The target was a DUF222 domain-containing protein from Streptosporangiales, possibly a single domain of it. The site combined strands and loops, where hydrophobic side chains lay among charged ones, with neighboring helices.

Target sequence: MTYAELHALVEAADQNARRVVAQAALLLDLRGRQLSALRNTYPAWDIGHQGDPSGVLWWIAELRQPVTPELVAAGVSRMIRREDAIALAATLAWQTALLHTVRPVL

Starting antibody Fv: VH: EVQLQQSGPELVKPGASVKISCKTSGYTFKYNGLYWVKQSLGKSLEWIGGNIIEDDVTTYKQFFKGKATLTVDKSSSTAYMELRSLTSEDSAVYYCARVLDLRFGGMDFWGQGTSVTVSS VL: DIVMTQSQKFMSTSVGDRVSVTCKSSQNLFNDVAWYQQKPGQSPKALIYSAFARYSGVPDHFTGSGSGTDFTLTISNVQSADLAEYFCQQDFMYPYTFGGGTKLEIK

Predicted structure:
């Protein structure tokens, strides 16, 4: 390996590291915008993130009110866990429709 | 360490009732749900129902309504299942299981099982 | 109720092989599937939650995959200790339901 070849390898590694950092920043910004959009759209749910020991970052939604036997029977979940924001949004749309169809307990 | 300790084997006559206990330790009882599962000899697992302890909600598979009564004692961190009007079809191993500590979902810790045998 | 179908009730394999246990649901579950291992005379042991996530302490030769209606537990480099019955379970909605089980035999 020549001296010039070593320099090229080091420069390629540095440029790859810069690219990874830039991509991470864009992902964090997207995640923040998705979280805000979900929270604004589905206020009945407490929406956030949770990491697990295997390194998976979960998108979590917890119903802000306690569940009732009627809600459970209708298929309403107290907590929803999905791998990305789009999957969570699809579930929240369906779950919120269930909330609106169940008669309130007086 | 999370542990679910179930009460011992039951040998009973048809028409009797039994009450199985499930004492939990190593975690905060109210933050996880607790489910009960039936396993008849050579058969699959069947979810009976469970307690959503923090919300004071009990849920049952329809078939087990009227057969099983699920209760909890928060002061002793113990769940109970009472099975009544026992028949030979109720002979099985019964498990309690803690719901995943990421709130709800699968069952991450299981009791050792309680064998119930209803004599013919 | 959601039906969970494990079409293979028995599978026979050899140490070092790769085996895949399949599970099909009657409706879309997203990734709300768990997998359990039950060795003879023992209670079930949790392996996988959310279709692909391993519980702490579960060996990495167990891999969960799939979403929607088709789910797979893959056991790579099968070991004699993997002699057990494997169950899938949906936790998408009450009442929770299990597959019929797949018994893995090691030759």
């Amino acid at each position: 390996m020549t001296y010039a070849e070593l320099h090229a390898l080091v420069e390629a590694a540095d440029q790859n590291a810069r690219r990874v950092v830039a991509q991470a920043a864009l992902l964090l910004d997207l995640r923040g915008r998705q979280l805000s959009a979900l929270r604004n759209t589905y206020p009945a749910w407490d929406i956030g993130h949770q990491g697990d020991p295997s390194g998976v970052l979960w998108w979590i939604a917890e119903l802000r009110q306690p569940v009732t036997p009627e809600l459970v029977a209708a298929g309403v979940s107290r907590m929803i866990r999905r791998e990305d924001a789009i999957a969570l949004a699809a579930t929240l749309a369906w779950q919120t429709a269930l909330l609106h169809t169940v008669r309130p307990v007086l | 360490e999370v542990q679910l300790q179930q009460s011992g084997p039951e040998l009973v006559k048809p028409g009797a009732s039994v009450k199985i206990s499930c004492k939990t330790s190593g975690y905060t009882f109210k933050y996880n749900g607790l489910y009960w599962v039936k396993q008849s000899l050579g058969k699959s697992l069947e979810w009976i129902g469970g307690n959503i302890i923090e919300d004071d909600v009990t849920t049952y598979k329809q078939f087990f309504k009227g057969k099983a009564t699920l209760t909890v004692d928060k002061s002793s961190s113990t769940a109970y299942m009472e099975l009544r009007s026992l028949t030979s079809e109720d002979s099985a191993v019964y498990y309690c299981a803690r719901v995943l500590d990421l709130r709800f979902g699968g069952m991450d810790f299981w009791g050792q099982g309680t064998s119930v045998t209803v004599s013919s | 109720d959601i039906v969970m179908t494990q079409s293979q009730k028995f599978m026979s394999t050899s140490v070092g092989d790769r085996v895949s246990v399949t599970c099909k649901s009657s409706q879309n579950l997203f990734n709300d599937v768990a997998w359990y291992q039950q060795k003879p005379g023992q209670s079930p042991k949790a392996l996988i939650y959310s279709a692909f996530a391993r519980y702490s302490g579960v060996p990495d030769h167990f891999t969960g995959s799939g979403s929607g209606t088709d789910f797979t537990l893959t056991i790579s480099n099968v070991q004699s200790a993997d002699l057990a019955e494997y169950f899938c379970q949906q936790d998408f909605m009450y009442p929770y339901t299990f597959g019929g089980g797949t018994k893995l035999e090691i030759k």

No design was made or assayed, so all structures and outcomes here are predictions. Numbering runs sequentially along each chain; residues marked VH or VL belong to the binder, and all others to the target. Each mutant was compared with the best design so far, the parent sequence.

VH D108A + VL F92Q replaced a CDR-H3 aspartate with no steady target contact and a phenylalanine resting on Trp94. The mutant far outperformed the starting design in silico and became the parent sequence. VL Gln92 still lay against Trp94, and VH Arg103 gained a hydrogen bond to Gln50 and contact with Ile60. VH Ala108 touched nothing steadily, but losing the charge may have repositioned CDR-H3.

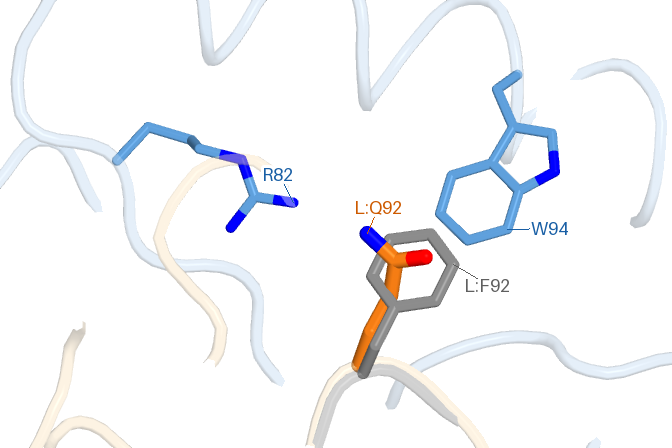
VL F92Q near Arg82 and Trp94, with the old side chain gray, the new one orange and target residues blue. The close-ups each come from a single predicted structure, whose polar contacts are dashed; the discussion ignores those that don't recur across predictions.

VL Y49H + S50W changed two residues packed against Trp58: the tyrosine also hydrogen-bonded to Asp52, and the serine to Arg81. The pair ranked far worse. No reliable pose emerged, so crowding by the bulky tryptophan was only a possible explanation.

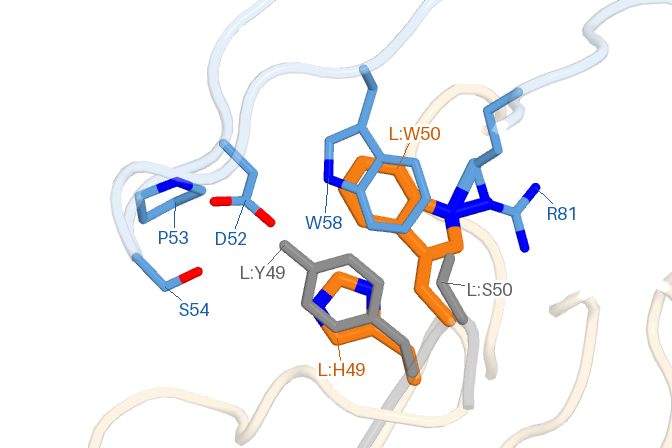
VL Y49H + S50W near Asp52, Trp58 and Arg81.

In VH Y31N + VL S50L, that serine was exchanged along with a tyrosine that touched Met79 and hydrogen-bonded to Glu62. This mutant underperformed in silico. VH Asn31 bonded to Arg78 instead, while VL Leu50 lay against Trp58 and Arg81 without a hydrogen bond. The lost polar contacts, including that of VL Tyr49 to Asp52, probably outweighed the gains.

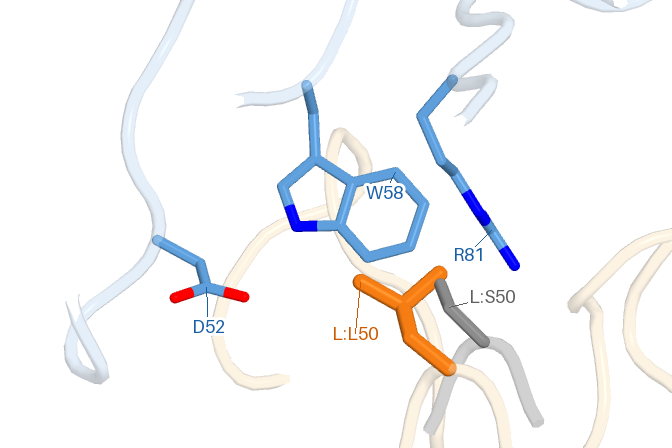
VL S50L beside Asp52, Trp58 and Arg81.

VH N32D + VL M93G altered an asparagine without a steady partner and a methionine lying on Trp94. The combination was computed to be unfavorable. Neither new residue held a contact, and VH Glu54 lost its salt bridge to Arg78. The added charge or glycine's flexibility may have unsettled the loops.

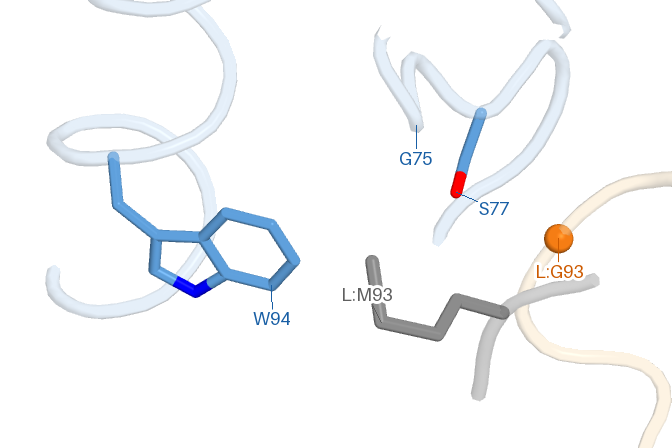
VL M93G near Gly75, Ser77 and Trp94.

VL F52K + M93Q exchanged the same methionine and a phenylalanine covering Val56 and Trp58. The pair was predicted to stabilize the complex and was carried forward. VL Lys52 kept both contacts and added a salt bridge to Glu83, while VL Gln93 only grazed Trp94. Lysine plausibly suited this spot because its hydrocarbon stem could cover the hydrophobic patch while its amine reached the acid.

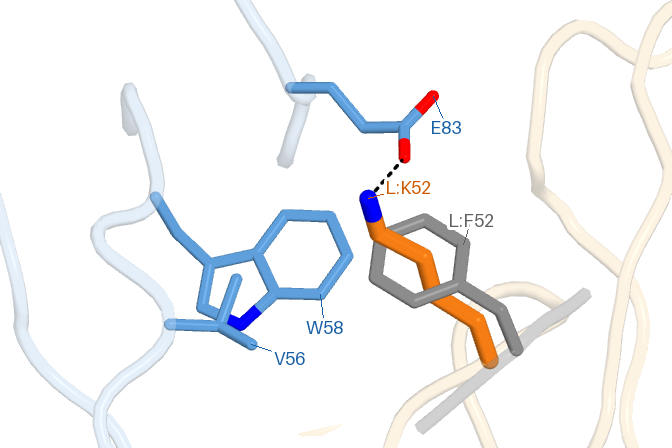
VL F52K with Val56, Trp58 and Glu83.

VL F30Q + K52N replaced that lysine and a phenylalanine seated against Arg82, Ala87 and Ala90. The mutant ranked far worse and could not be placed with confidence. Giving up both an aromatic surface and the charge facing Glu83 may have been responsible.

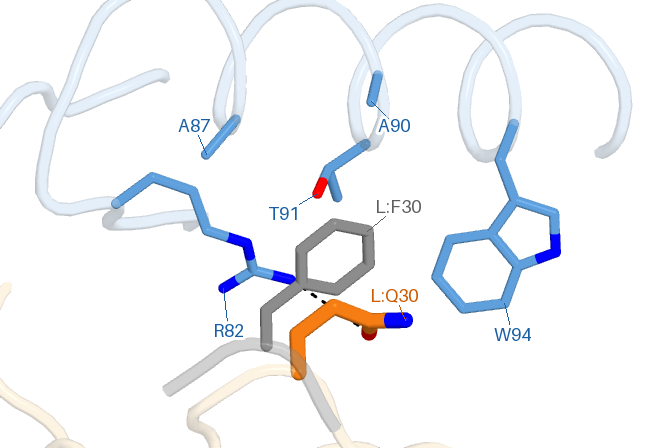
VL F30Q near Arg82, Ala87, Ala90 and Trp94.

VH V57D + VL F30E put acids in place of the same phenylalanine and a valine nestled among Val67, Thr68, Pro69 and Val72. Together they were expected to hurt greatly. The pose shifted, with VH Asp57 pairing with Arg78 and VL Glu30 with Arg82. These salt bridges apparently could not repay the lost packing on Val67, Val72 and the two alanines.

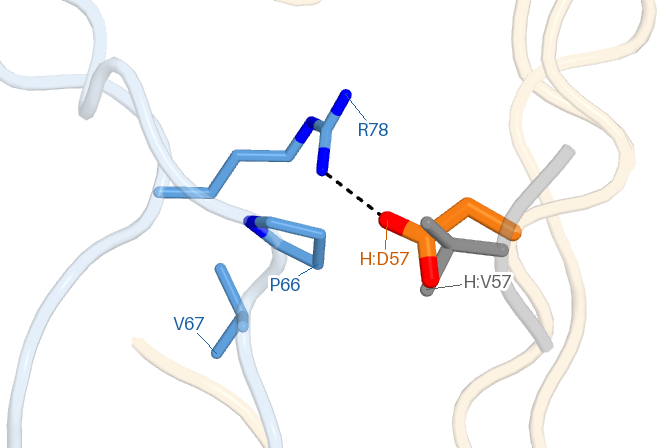
VH V57D near Pro66, Val67 and Arg78, with the old binder laid onto the new pose.

VH I52S + VL Q93V changed an isoleucine touching Val67 and the glutamine at the edge of Trp94. The mutant underperformed in silico. Neither replacement made steady contact, and VH Val57 also left Val67, suggesting that serine was too small and polar to support this hydrophobic cluster.

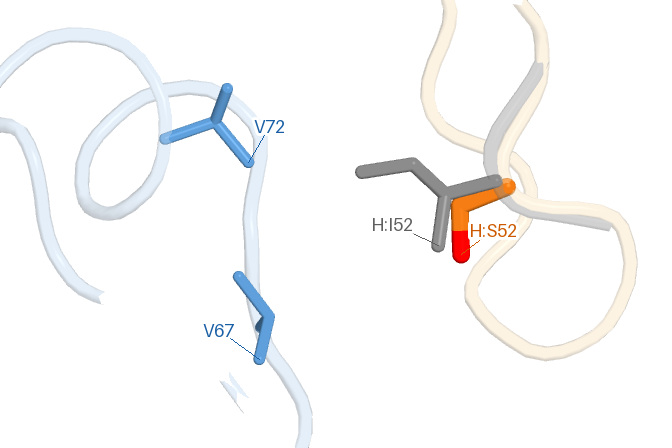
VH I52S beside Val67 and Val72.

VH D55Y + VL S50G removed the serine bonded to Arg81 and an aspartate that touched Pro66, hydrogen-bonded to the Val67 backbone and formed a salt bridge with Arg78. The result was computed to be highly unfavorable. VH Tyr55 bonded to Arg78 but carried no charge, and VL Gly50 scarcely reached Trp58 or Arg81. VH Ile52 and VH Val57 both left Val67, so both sides of the interface probably loosened.

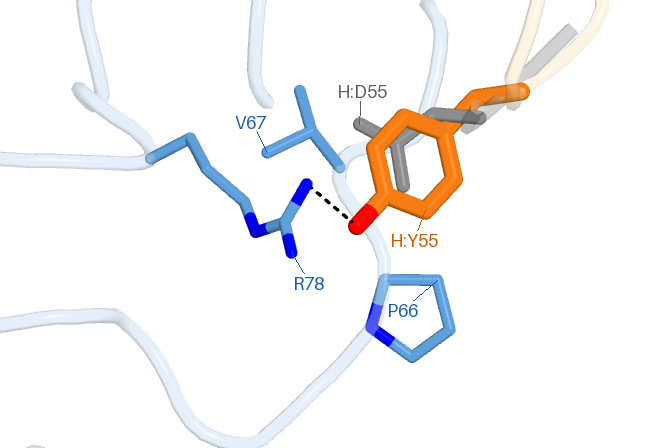
VH D55Y with Pro66, Val67 and Arg78.

VH I52Y + R103K replaced the isoleucine on Val67 and an arginine that lay across Gln50, Ile60 and Met79, its backbone hydrogen-bonded to Arg81. This pair ranked far worse. VH Tyr52 reached Val67 and Val72, and VH Lys103 bonded to Gln50, but the backbone bond disappeared. That loss or tyrosine's bulk may have been the cost.

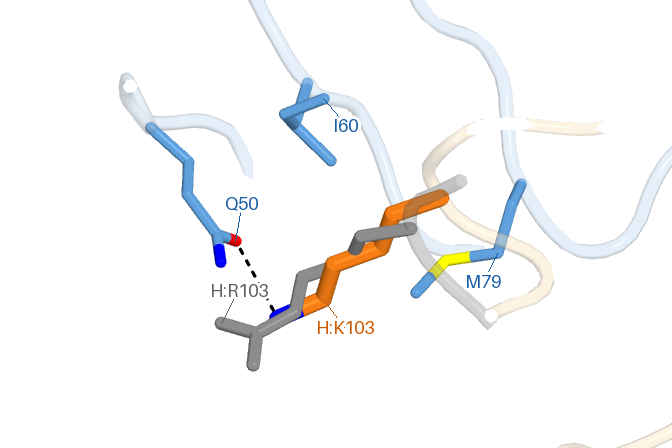
VH R103K with Gln50, Ile60 and Met79.

VH F104D + VL F30W exchanged two phenylalanines, the first brushing Gln50 and Arg81, the second on Arg82, Ala87 and Ala90. The mutant ranked about level with the parent sequence and was not kept. VH Asp104 formed a salt bridge with Arg81, and VL Trp30 held Arg82 while trading the alanines for Trp94. Gains and losses may have cancelled.

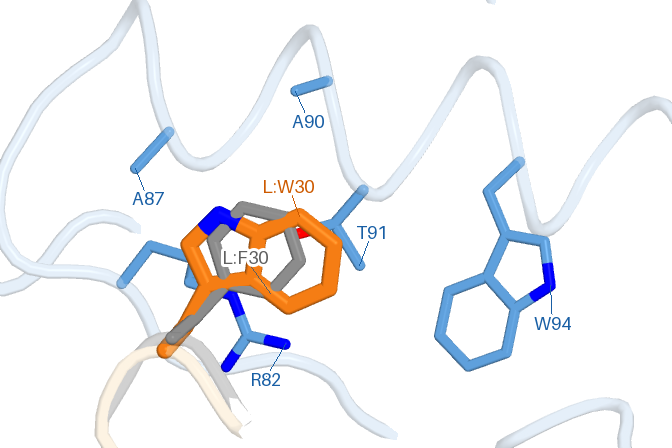
VL F30W near Arg82, Ala87, Ala90 and Trp94.

VH R103K + VL S50T made conservative substitutions at two residues hydrogen-bonded to Arg81. They were predicted to destabilize the complex severely. VH Lys103 still touched Gln50, Ile60 and Met79, and VL Thr50 touched Trp58 and Arg81. Both hydrogen bonds vanished, however, as did one from VL Asn31 to the Arg81 backbone, suggesting that this network needed precise geometry.

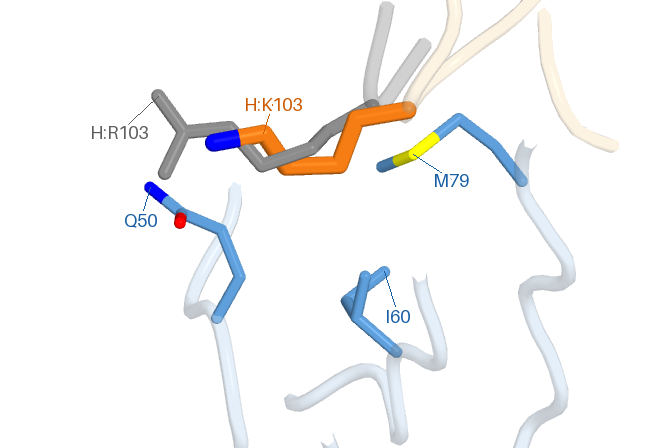
VH R103K beside Gln50, Ile60 and Met79.

VH R103K + VL F30Q changed the arginine spanning Gln50, Ile60 and Met79 together with the phenylalanine on Arg82 and the alanines. The mutant underperformed by a wide margin in silico. VH Lys103 retained only Gln50, and VL Gln30 only Arg82. Every mutant carrying this lysine had lost the backbone bond to Arg81, implicating the substitution without isolating it.

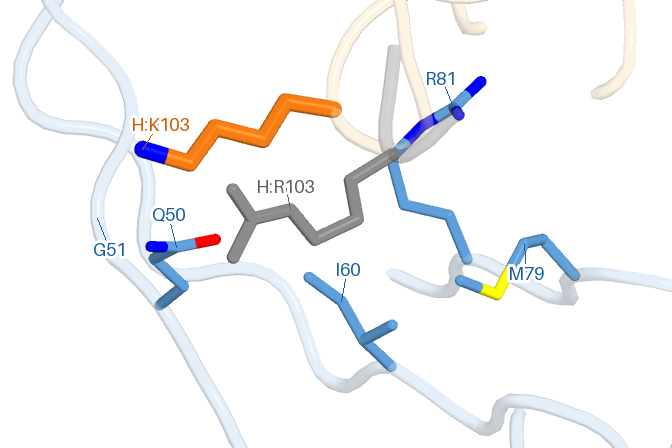
VH R103K near Gln50, Ile60, Met79 and Arg81.

VL F30M + D32E altered two partners of Arg82, the phenylalanine packed against it and an aspartate salt-bridged to it. The pair was expected to hurt badly, and no dependable pose was found. Preserving hydrophobicity and charge was seemingly insufficient; ring shape or the acid's length may have mattered.

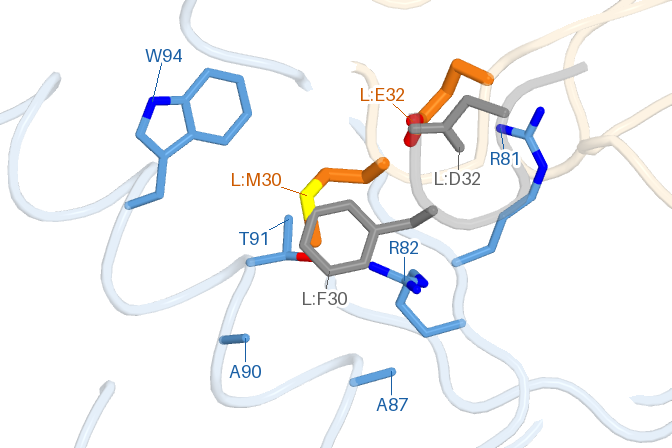
VL F30M + D32E near Arg81, Arg82, Ala87 and Ala90.

VH G33A + I52L changed a glycine with no steady contact and the isoleucine on Val67. The mutant ranked better and became the parent sequence. VH Ala33 made no lasting contact and VH Leu52 only skimmed Val67 and Val72, but VH Tyr31 packed against and hydrogen-bonded to Glu62. Alanine may have steadied CDR-H1, though the contacts did not establish a cause.

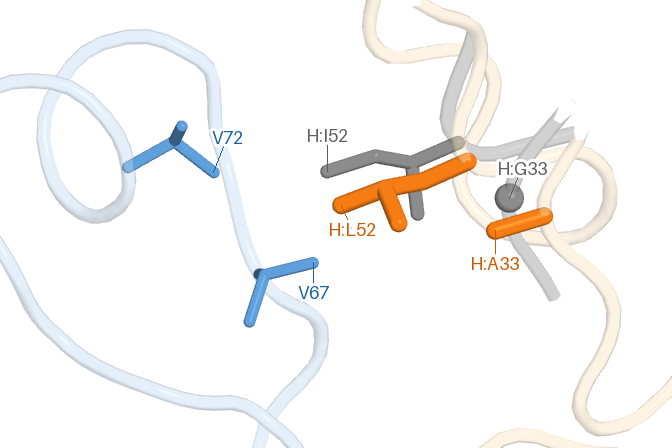
VH G33A + I52L near Val67 and Val72.

That mutant was the best overall, combining VH G33A + I52L + D108A with VL F52K + F92Q + M93Q. It far outperformed the starting design in silico, with a confidently modelled interface.

Final design: VH: EVQLQQSGPELVKPGASVKISCKTSGYTFKYNALYWVKQSLGKSLEWIGGNLIEDDVTTYKQFFKGKATLTVDKSSSTAYMELRSLTSEDSAVYYCARVLDLRFGGMAFWGQGTSVTVSS VL: DIVMTQSQKFMSTSVGDRVSVTCKSSQNLFNDVAWYQQKPGQSPKALIYSAKARYSGVPDHFTGSGSGTDFTLTISNVQSADLAEYFCQQDQQYPYTFGGGTKLEIK

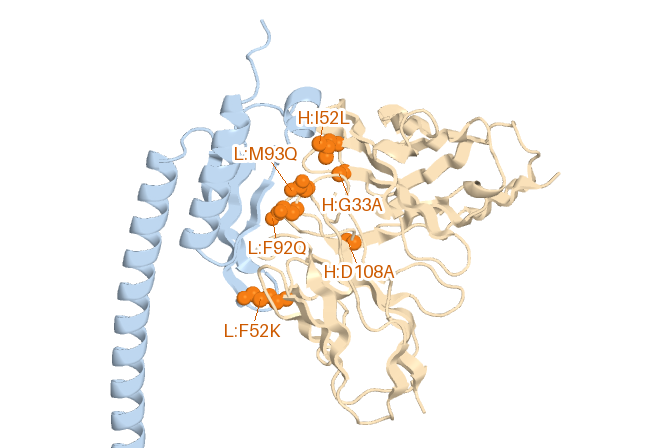
The final complex, with the target pale blue, the binder pale orange and side chains differing from the start as orange spheres.

Because substitutions came in pairs, preferences at single positions remained inferences. The predictions favored hydrogen bonds to Arg81 from VL Ser50, VL Asn31 and the backbone of VH Arg103, whose long side chain covered Met79. They favored aspartates at VH 55 and VL 32 facing Arg78 and Arg82, lysine at VL 52 spanning Val56, Trp58 and Glu83, and tyrosine at VH 31 beside Glu62. Hydrophobic packing called for an aromatic ring at VL 30, valine at VH 57 against the stretch from Val67 to Val72, and a medium aliphatic residue at VH 52, while close packing on Trp94 appeared dispensable. The predictions argued against trading the packing at VH 57 and VL 30 for salt bridges, and against replacing VL Ser50 or VH Arg103, even conservatively.